User: The target is a YlxP-like protein: MSIGSLIIEAMIYNAQSLKQKRSVTKSVAARLKQRLNVSIAEINHQDVWQRTEWAIVSVSAEKKQAEKELQKAISILETYNDLEITNITWEWL
The starting binder is a nanobody: QLQLVESGGGLVQAGGSMRLSCAASRNIDDYVMGWHRQAPGKQRELVAKISDDKAAIADSVKGRFTISRDNTKNTVYLQMNSLKVEDTAVYYCAARHILKSERYWGQGTQVTVSS

This is the structural model for those sequences.
Amino acid sequence: MSIGSLIIEAMIYNAQSLKQKRSVTKSVAARLKQRLNVSIAEINHQDVWQRTEWAIVSVSAEKKQAEKELQKAISILETYNDLEITNITWEWL
Amino acid sequence: QLQLVESGGGLVQAGGSMRLSCAASRNIDDYVMGWHRQAPGKQRELVAKISDDKAAIADSVKGRFTISRDNTKNTVYLQMNSLKVEDTAVYYCAARHILKSERYWGQGTQVTVSS
């Protein structure tokens, strides 16, 4: 059994209000939960318009399965044209 | 280290087209490649990015700009059509490792759109 986590920092370009930012972050969370077996939470910058930090977690019987799921999460984030990942930290439990 | 060199910038009339190239010093398979721009007095902004799966194009240039990559030549392209004066900026190539915080920038190339 492996538990993998990603700590992702990102910029959200063109957000001019917390409402605009939350539209993006809610879309990300919904899409990840719909497409993948992951849990996601914003863990920092909740009150900052153009920044976010997520924790994204996946558990699987084997590390390679959890790793592939988290790599898919990164791929989904890269489809957002107003989002730029600025930092990625991996942890394994 | 990954070095990035932009080319293809210059002066172009509004309505015209221009293609930027970014040559990488080594293999780019594991990188998200992108273009940013910075107009005078403005903050740098994302224009387009491309990974293995998909391209993402900023709303301000959607329908006019296209990004592509040729991994066999370690090169990324930005095709810019229907150029407007507001597209005038220094354009920077960027590379970020798909799984790590490793990130590189080119020196930039000037694009000037005259009316």
Where do they meet?

Reply: Every structure and binding verdict here comes from computation, not experiment. Numbering runs sequentially along each chain, without an antibody scheme.

The nanobody covers a target helix, neighboring strands and loops. Its CDR2 Lys49 and CDR3 Arg96 form salt bridges with target Glu78, while Arg103 and framework His36 engage target Glu84. Binder Leu99 and Ser101 hydrogen-bond along the target strand from Asn87 to Trp90. At the loops, binder Ala56, Ile57 and Asp59 meet target Asn81, and binder Leu46 rests against target Tyr13.

User: Does Lys49→Val with Ile57→Lys disrupt the binder's association with the target?

Reply: Yes, predicted association is severely disrupted. Lys49 pairs with target Glu78 and hydrogen-bonds to the target backbone at Glu78, Tyr80 and Leu83. Short, nonpolar valine can do neither, which is a plausible cause. However, the variant has no reliable modelled placement, and Lys57 may share the blame. The starting design remains the running best, the base for the next step.

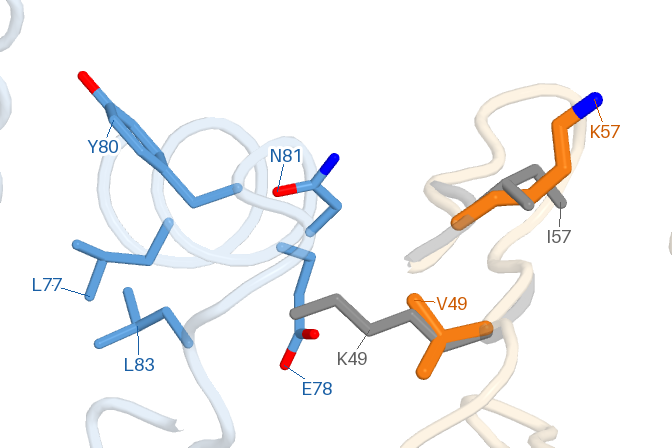
Lys49→Val and Ile57→Lys are overlaid on the earlier design's pose, with old side chains gray, new ones orange, and target Leu77, Glu78, Tyr80, Asn81 and Leu83 blue. Only one of the repeated predictions is pictured each time, with dashes for its possible hydrogen bonds; some don't hold up in repeat predictions, and the text doesn't count them.

User: Tell me what Lys100→Gly does to affinity for the target.

Reply: It raises predicted affinity. This CDR3 position only grazes target Ile88 with either residue, but nearby binder Arg103 now lies against target Glu84. Removing a long, positive side chain may help the loop settle, though the contacts at position 100 do not explain the gain. Gly100 joins the running best.

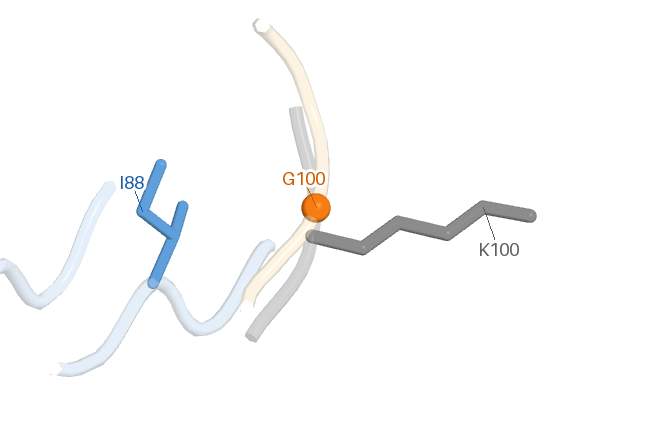
Lys100→Gly is shown beside target Ile88.

User: Classify Ile57→Ser with Ser101→Trp as affinity-enhancing, affinity-reducing, or neutral.

Reply: Strongly affinity-reducing, by prediction. In CDR3, Ser101 fits against target Asn87 and hydrogen-bonds to it and to the backbone of target Ile88. Tryptophan lacks the hydroxyl and may be too bulky there. No dependable pose emerges to check this, and the CDR2 replacement could also matter. Neither is kept.

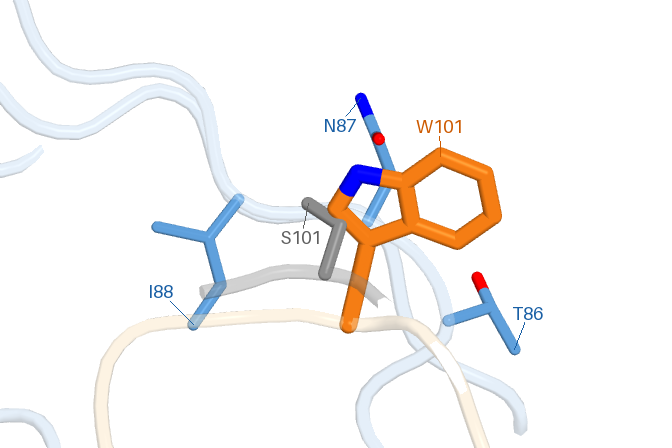
Ser101→Trp is shown with target Thr86, Asn87 and Ile88.

User: Does Ala58→Arg with Ile98→Leu disrupt association?

Reply: No, association is predicted to improve. In CDR2, Ala58 scarcely reaches target Asn81, whereas arginine lies against target Tyr13 and Asp82, hydrogen-bonds to Asn14 and forms a salt bridge with Asp82. Its length and charge appear to suit this aromatic and acidic patch. Binder Leu46 and Asp59 also gain backbone hydrogen bonds to the patch, although Asp59 comes near the like charge of target Asp82.

In CDR3, Leu98 settles against target Ile74, which isoleucine only skims. This step cannot divide the credit, and both replacements enter the running best.

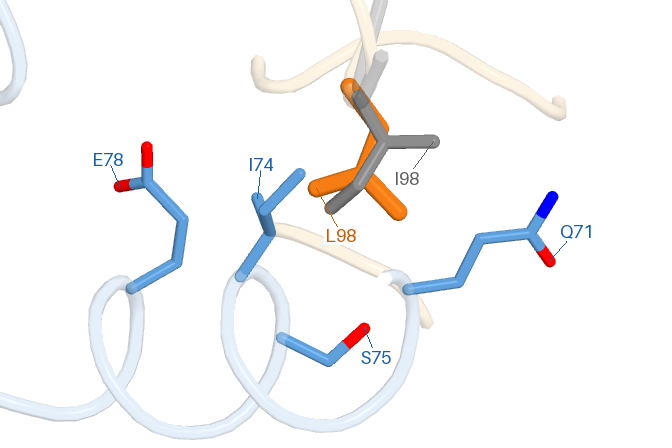
Ile98→Leu is shown with target Gln71, Ile74, Ser75 and Glu78.

User: What do Arg58→Ala and Leu98→Val do to affinity?

Reply: They lower predicted affinity sharply. Alanine gives up arginine's contacts with target Tyr13, Asn14 and Asp82, and the new backbone hydrogen bonds from binder Leu46 and Asp59 disappear. The shorter valine hardly reaches target Ile74. Both losses may contribute, and the running best stands.

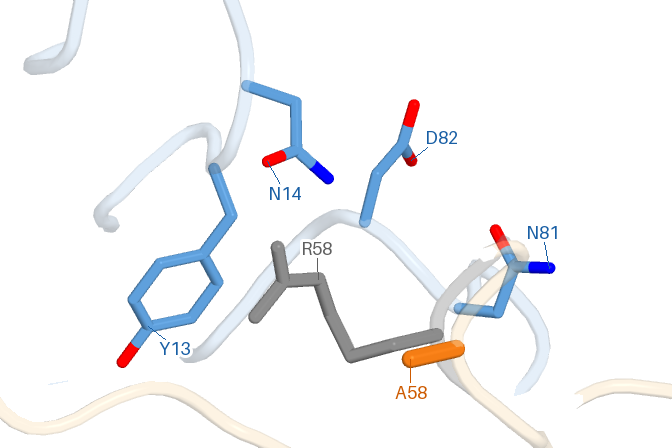
Arg58→Ala is shown with target Tyr13, Asn14, Asn81 and Asp82.

User: How would you classify Asp52→Gly?

Reply: Neutral for predicted affinity. Neither residue at this CDR2 position keeps a stable contact with the target, so removing the acid seems to cost or offer little. The running best retains Asp52.

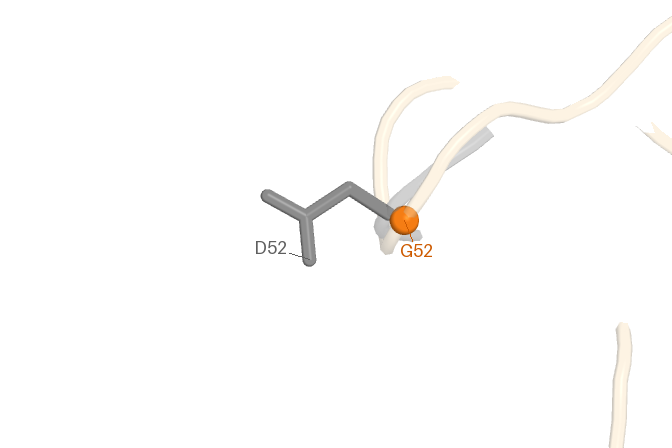
Asp52→Gly is shown with no target residue close enough to draw.

User: Does Ile57→Tyr with Arg58→Ala disrupt association?

Reply: Yes, modelled association is much weaker. Tyr57 preserves the hydrogen bond to target Asn81, which uses the binder's backbone. Ala58 loses the salt bridge to target Asp82, and binder Asp59 loses its hold on that residue too. The contacts point toward the missing arginine, without clearing tyrosine. Both replacements are dropped.

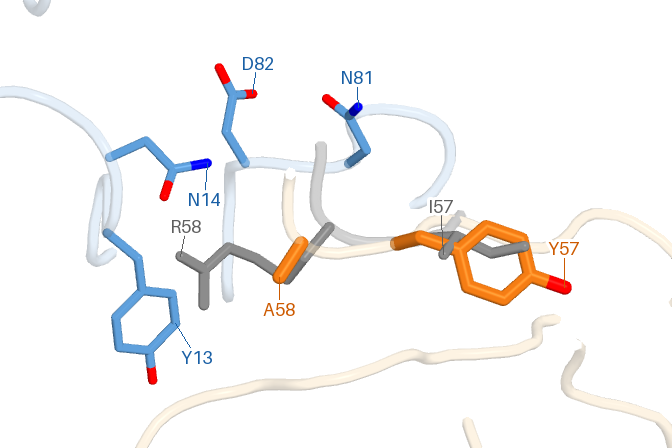
Arg58→Ala and Ile57→Tyr are shown with target Tyr13, Asn14, Asn81 and Asp82.

User: Tell me what Ile57→Tyr with Arg103→Met does to affinity.

Reply: It greatly lowers computed affinity. CDR3 Arg103 forms a salt bridge with target Glu84 and a hydrogen bond to the backbone of target Ile85, while uncharged methionine finds no lasting contact. Tyr57 keeps its backbone bond, but binder Leu46, Lys49 and Asp59 all lose hydrogen bonding. The lost charge pair is a likely factor, though tyrosine is again a confounder. The running best is unchanged.

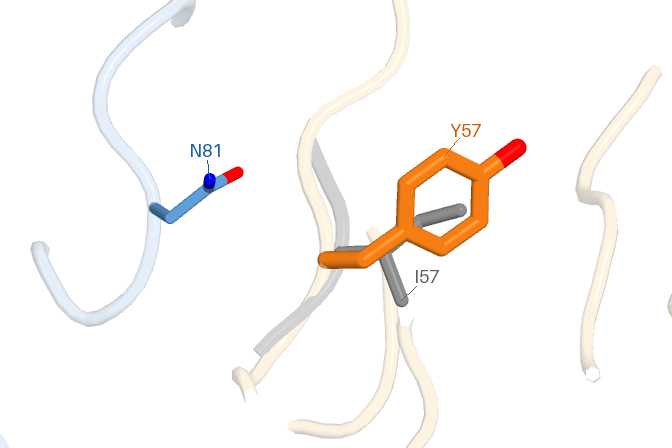
Ile57→Tyr is shown beside target Asn81.

User: Classify the variant carrying Ile57→Asn and Arg58→Tyr.

Reply: Affinity-reducing, in the prediction. Asn57 retains the backbone bond to target Asn81. Tyr58 covers target Tyr13, Asn14 and Asp82 and still hydrogen-bonds to Asn14, but it cannot form the salt bridge, and binder Leu46 and Asp59 lose their backbone bonds. Filling the space may be insufficient without the charge, although Asn57 could contribute. Neither is carried forward.

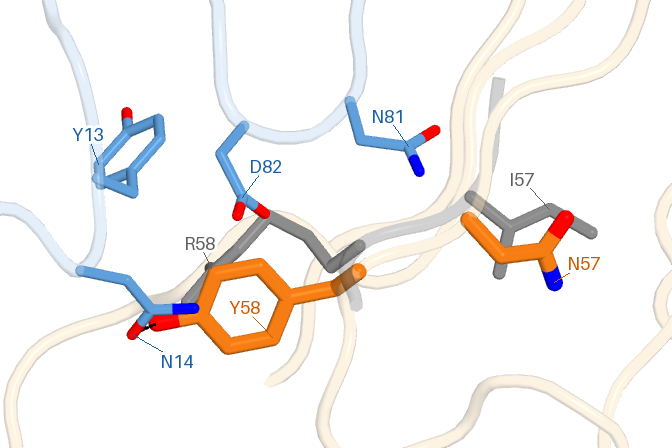
Arg58→Tyr and Ile57→Asn are shown with target Tyr13, Asn14, Asn81 and Asp82.

User: Does Asp29→Val with Ser51→Phe disrupt association?

Reply: No, predicted association is promoted, and both replacements join the running best. The contacts explain little. Position 29 in CDR1 has no persistent target contact before or after, and CDR2 position 51 goes from none to a light brush with target Ser75. Shedding a negative charge might help near an acidic site, but neither replacement is tested alone.

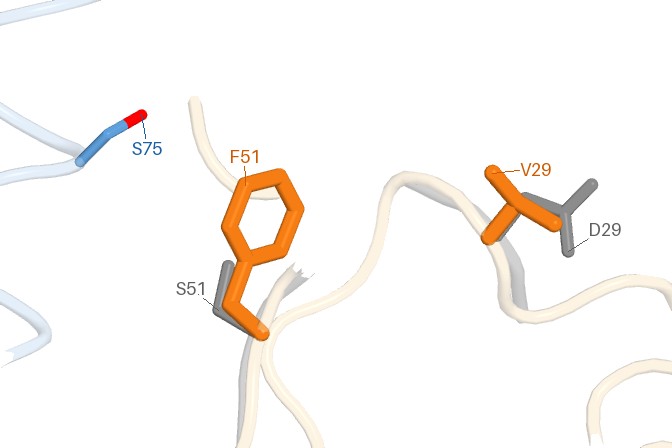
Ser51→Phe and Asp29→Val are shown with target Ser75.

User: What does Arg58→Ala alone do to affinity?

Reply: It lowers predicted affinity. The packing against target Tyr13 and Asp82 and the salt bridge give way to a faint contact with target Asn81. Binder Asp59 also loses its backbone bond to target Asp82. This step isolates the arginine's value and suggests that it both grips the target and positions its neighbor. Arg58 stays.

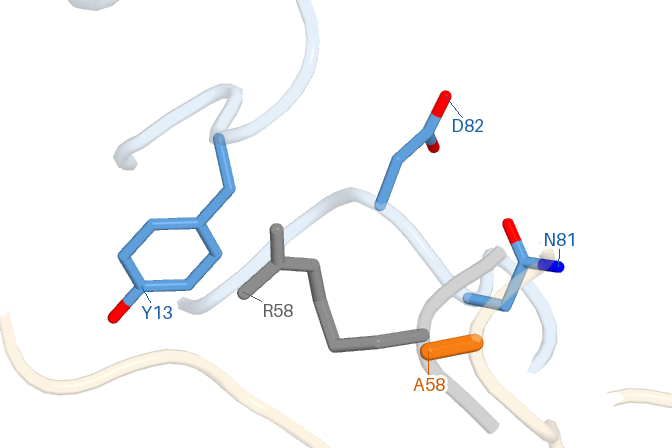
Arg58→Ala is shown with target Tyr13, Asn81 and Asp82.

User: Is Ser101→Leu affinity-enhancing, affinity-reducing, or neutral?

Reply: It is predicted to be strongly affinity-reducing. Leucine leans on target Ile88 but forfeits serine's hydrogen bonds to target Asn87 and the Ile88 backbone. Hydrophobic contact apparently cannot replace a small hydroxyl beside this strand, a reading that also fits the tryptophan variant. The running best keeps Ser101.

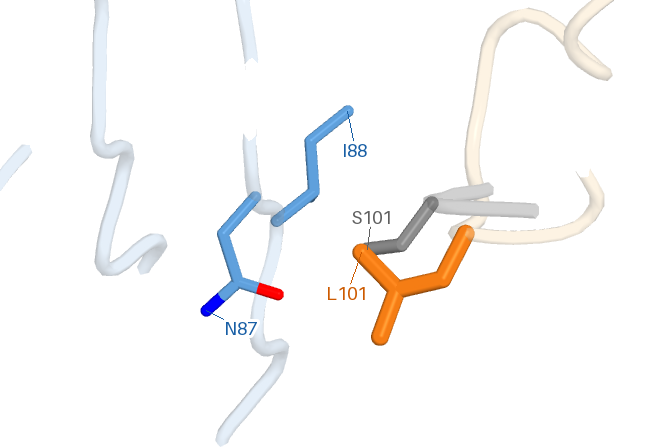
Ser101→Leu is shown with target Asn87 and Ile88.

User: Does Leu98→Ile disrupt association?

Reply: No, modelled association is essentially unaffected. Isoleucine maintains contact with target Ile74 and adds target Gln71, while binder His36, Arg96 and Ser101 lose some packing. Either isomer seems to suit this helix face, which suggests that Arg58 supplies most of the gain in the step it shares with Leu98. The running best retains leucine.

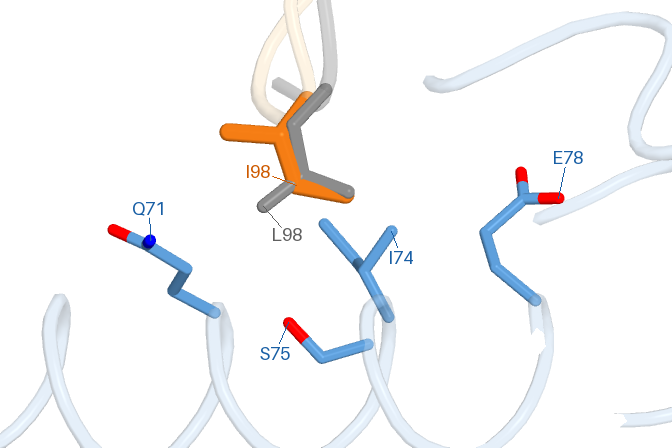
Leu98→Ile is shown with target Gln71, Ile74, Ser75 and Glu78.

User: Tell me what Ile57→Val with Arg96→Lys does to affinity.

Reply: It lowers predicted affinity steeply. Val57 keeps the backbone bond to target Asn81. Lys96 keeps the salt bridge to target Glu78 but loses arginine's packing against target Ile85, and binder His36, Glu45 and Ala56 lose packing as well. Arginine's broad, flat tip may matter beyond its charge, though valine's share is unknown. Neither replacement is adopted.

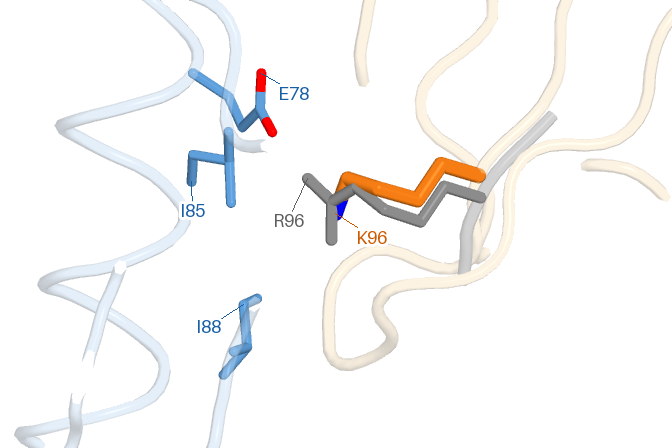
Arg96→Lys is shown with target Glu78, Ile85 and Ile88.

User: Classify Ile57→Glu with Arg58→Ala.

Reply: Affinity-reducing, as computed. Glu57 still bonds to target Asn81 through its backbone, while Ala58 abandons target Tyr13 and Asp82. The outcome resembles that of Arg58→Ala alone, so losing arginine could account for it. The running best stands.

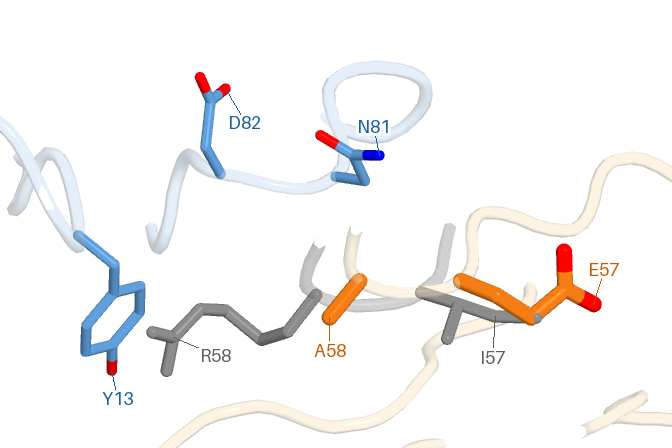
Arg58→Ala and Ile57→Glu are shown with target Tyr13, Asn81 and Asp82.

User: Does Val32→Pro with Leu99→Asp disrupt association?

Reply: Yes, a large disruption is predicted. In CDR1, proline touches target Glu78 as valine does. In CDR3, Leu99 nestles against target Gln71 and Trp90 and makes a backbone hydrogen bond to Trp90, whereas aspartate only skirts these residues and target Glu67. Binder Arg96 trades its salt bridge for other contacts, and Ser101 loses its bond to target Asn87.

A short acid probably suits this aromatic surface poorly, especially near a glutamate, but proline could also distort the binder. Both are discarded.

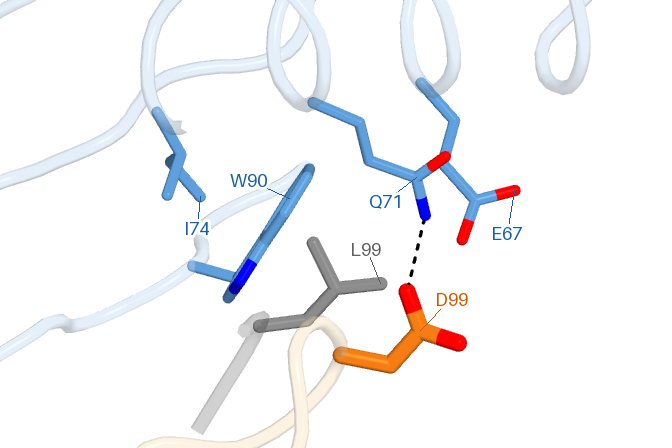
Leu99→Asp is shown with target Glu67, Gln71, Ile74 and Trp90.

User: What do Arg58→Ala and Gly100→Glu do to affinity?

Reply: They leave predicted affinity about unchanged. Ala58 again loses target Tyr13 and Asp82, and Glu100, like glycine, only grazes target Ile88. Since Arg58→Ala alone is unfavorable in this same design, glutamate appears to compensate. Binder Phe51 and Leu98 gain packing against target Ser75, but Glu100's own contacts offer no explanation. The running best stays as it is.

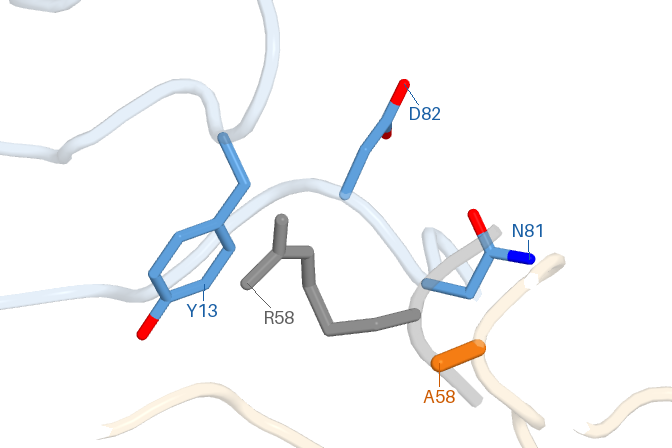
Arg58→Ala is shown beside target Tyr13, Asn81 and Asp82.

User: Which design is best overall?

Reply: The one carrying Asp29→Val, Ser51→Phe, Ala58→Arg, Ile98→Leu and Lys100→Gly. It is predicted to bind far better than the starting nanobody, with a confidently modelled interface.

Its sequence is: QLQLVESGGGLVQAGGSMRLSCAASRNIVDYVMGWHRQAPGKQRELVAKIFDDKAAIRDSVKGRFTISRDNTKNTVYLQMNSLKVEDTAVYYCAARHLLGSERYWGQGTQVTVSS

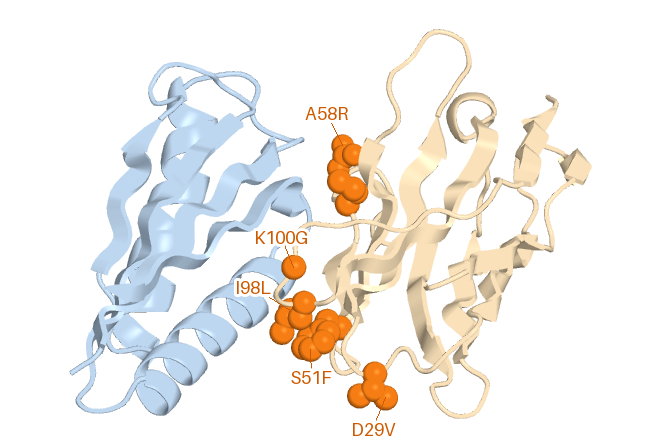
The whole final complex is shown with the target pale blue, the binder pale orange, and side chains that differ from the start as orange spheres.

User: What does this target want from a binder?

Reply: The predictions favor long, positive side chains facing its acids: binder Lys49 and Arg96 at target Glu78, Arg58 at target Asp82 and Tyr13, and Arg103 at target Glu84. Of these, only Arg58 is tested alone. Along the target's helix and strand, they favor leucine or isoleucine at binder position 98, hydrophobic Leu99 against target Trp90, and small, hydrogen-bonding Ser101. They also prefer glycine to lysine at binder position 100, and favor Val29 and Phe51 as a pair, for less clear reasons.

They argue against bulk at binder position 101 and, less certainly, against an acid at 99, lysine at 96, or uncharged residues at the salt bridges. Binder Ile57 bonds through its backbone, yet every variant that changes it fares worse, always alongside another replacement, so keeping it is the cautious choice.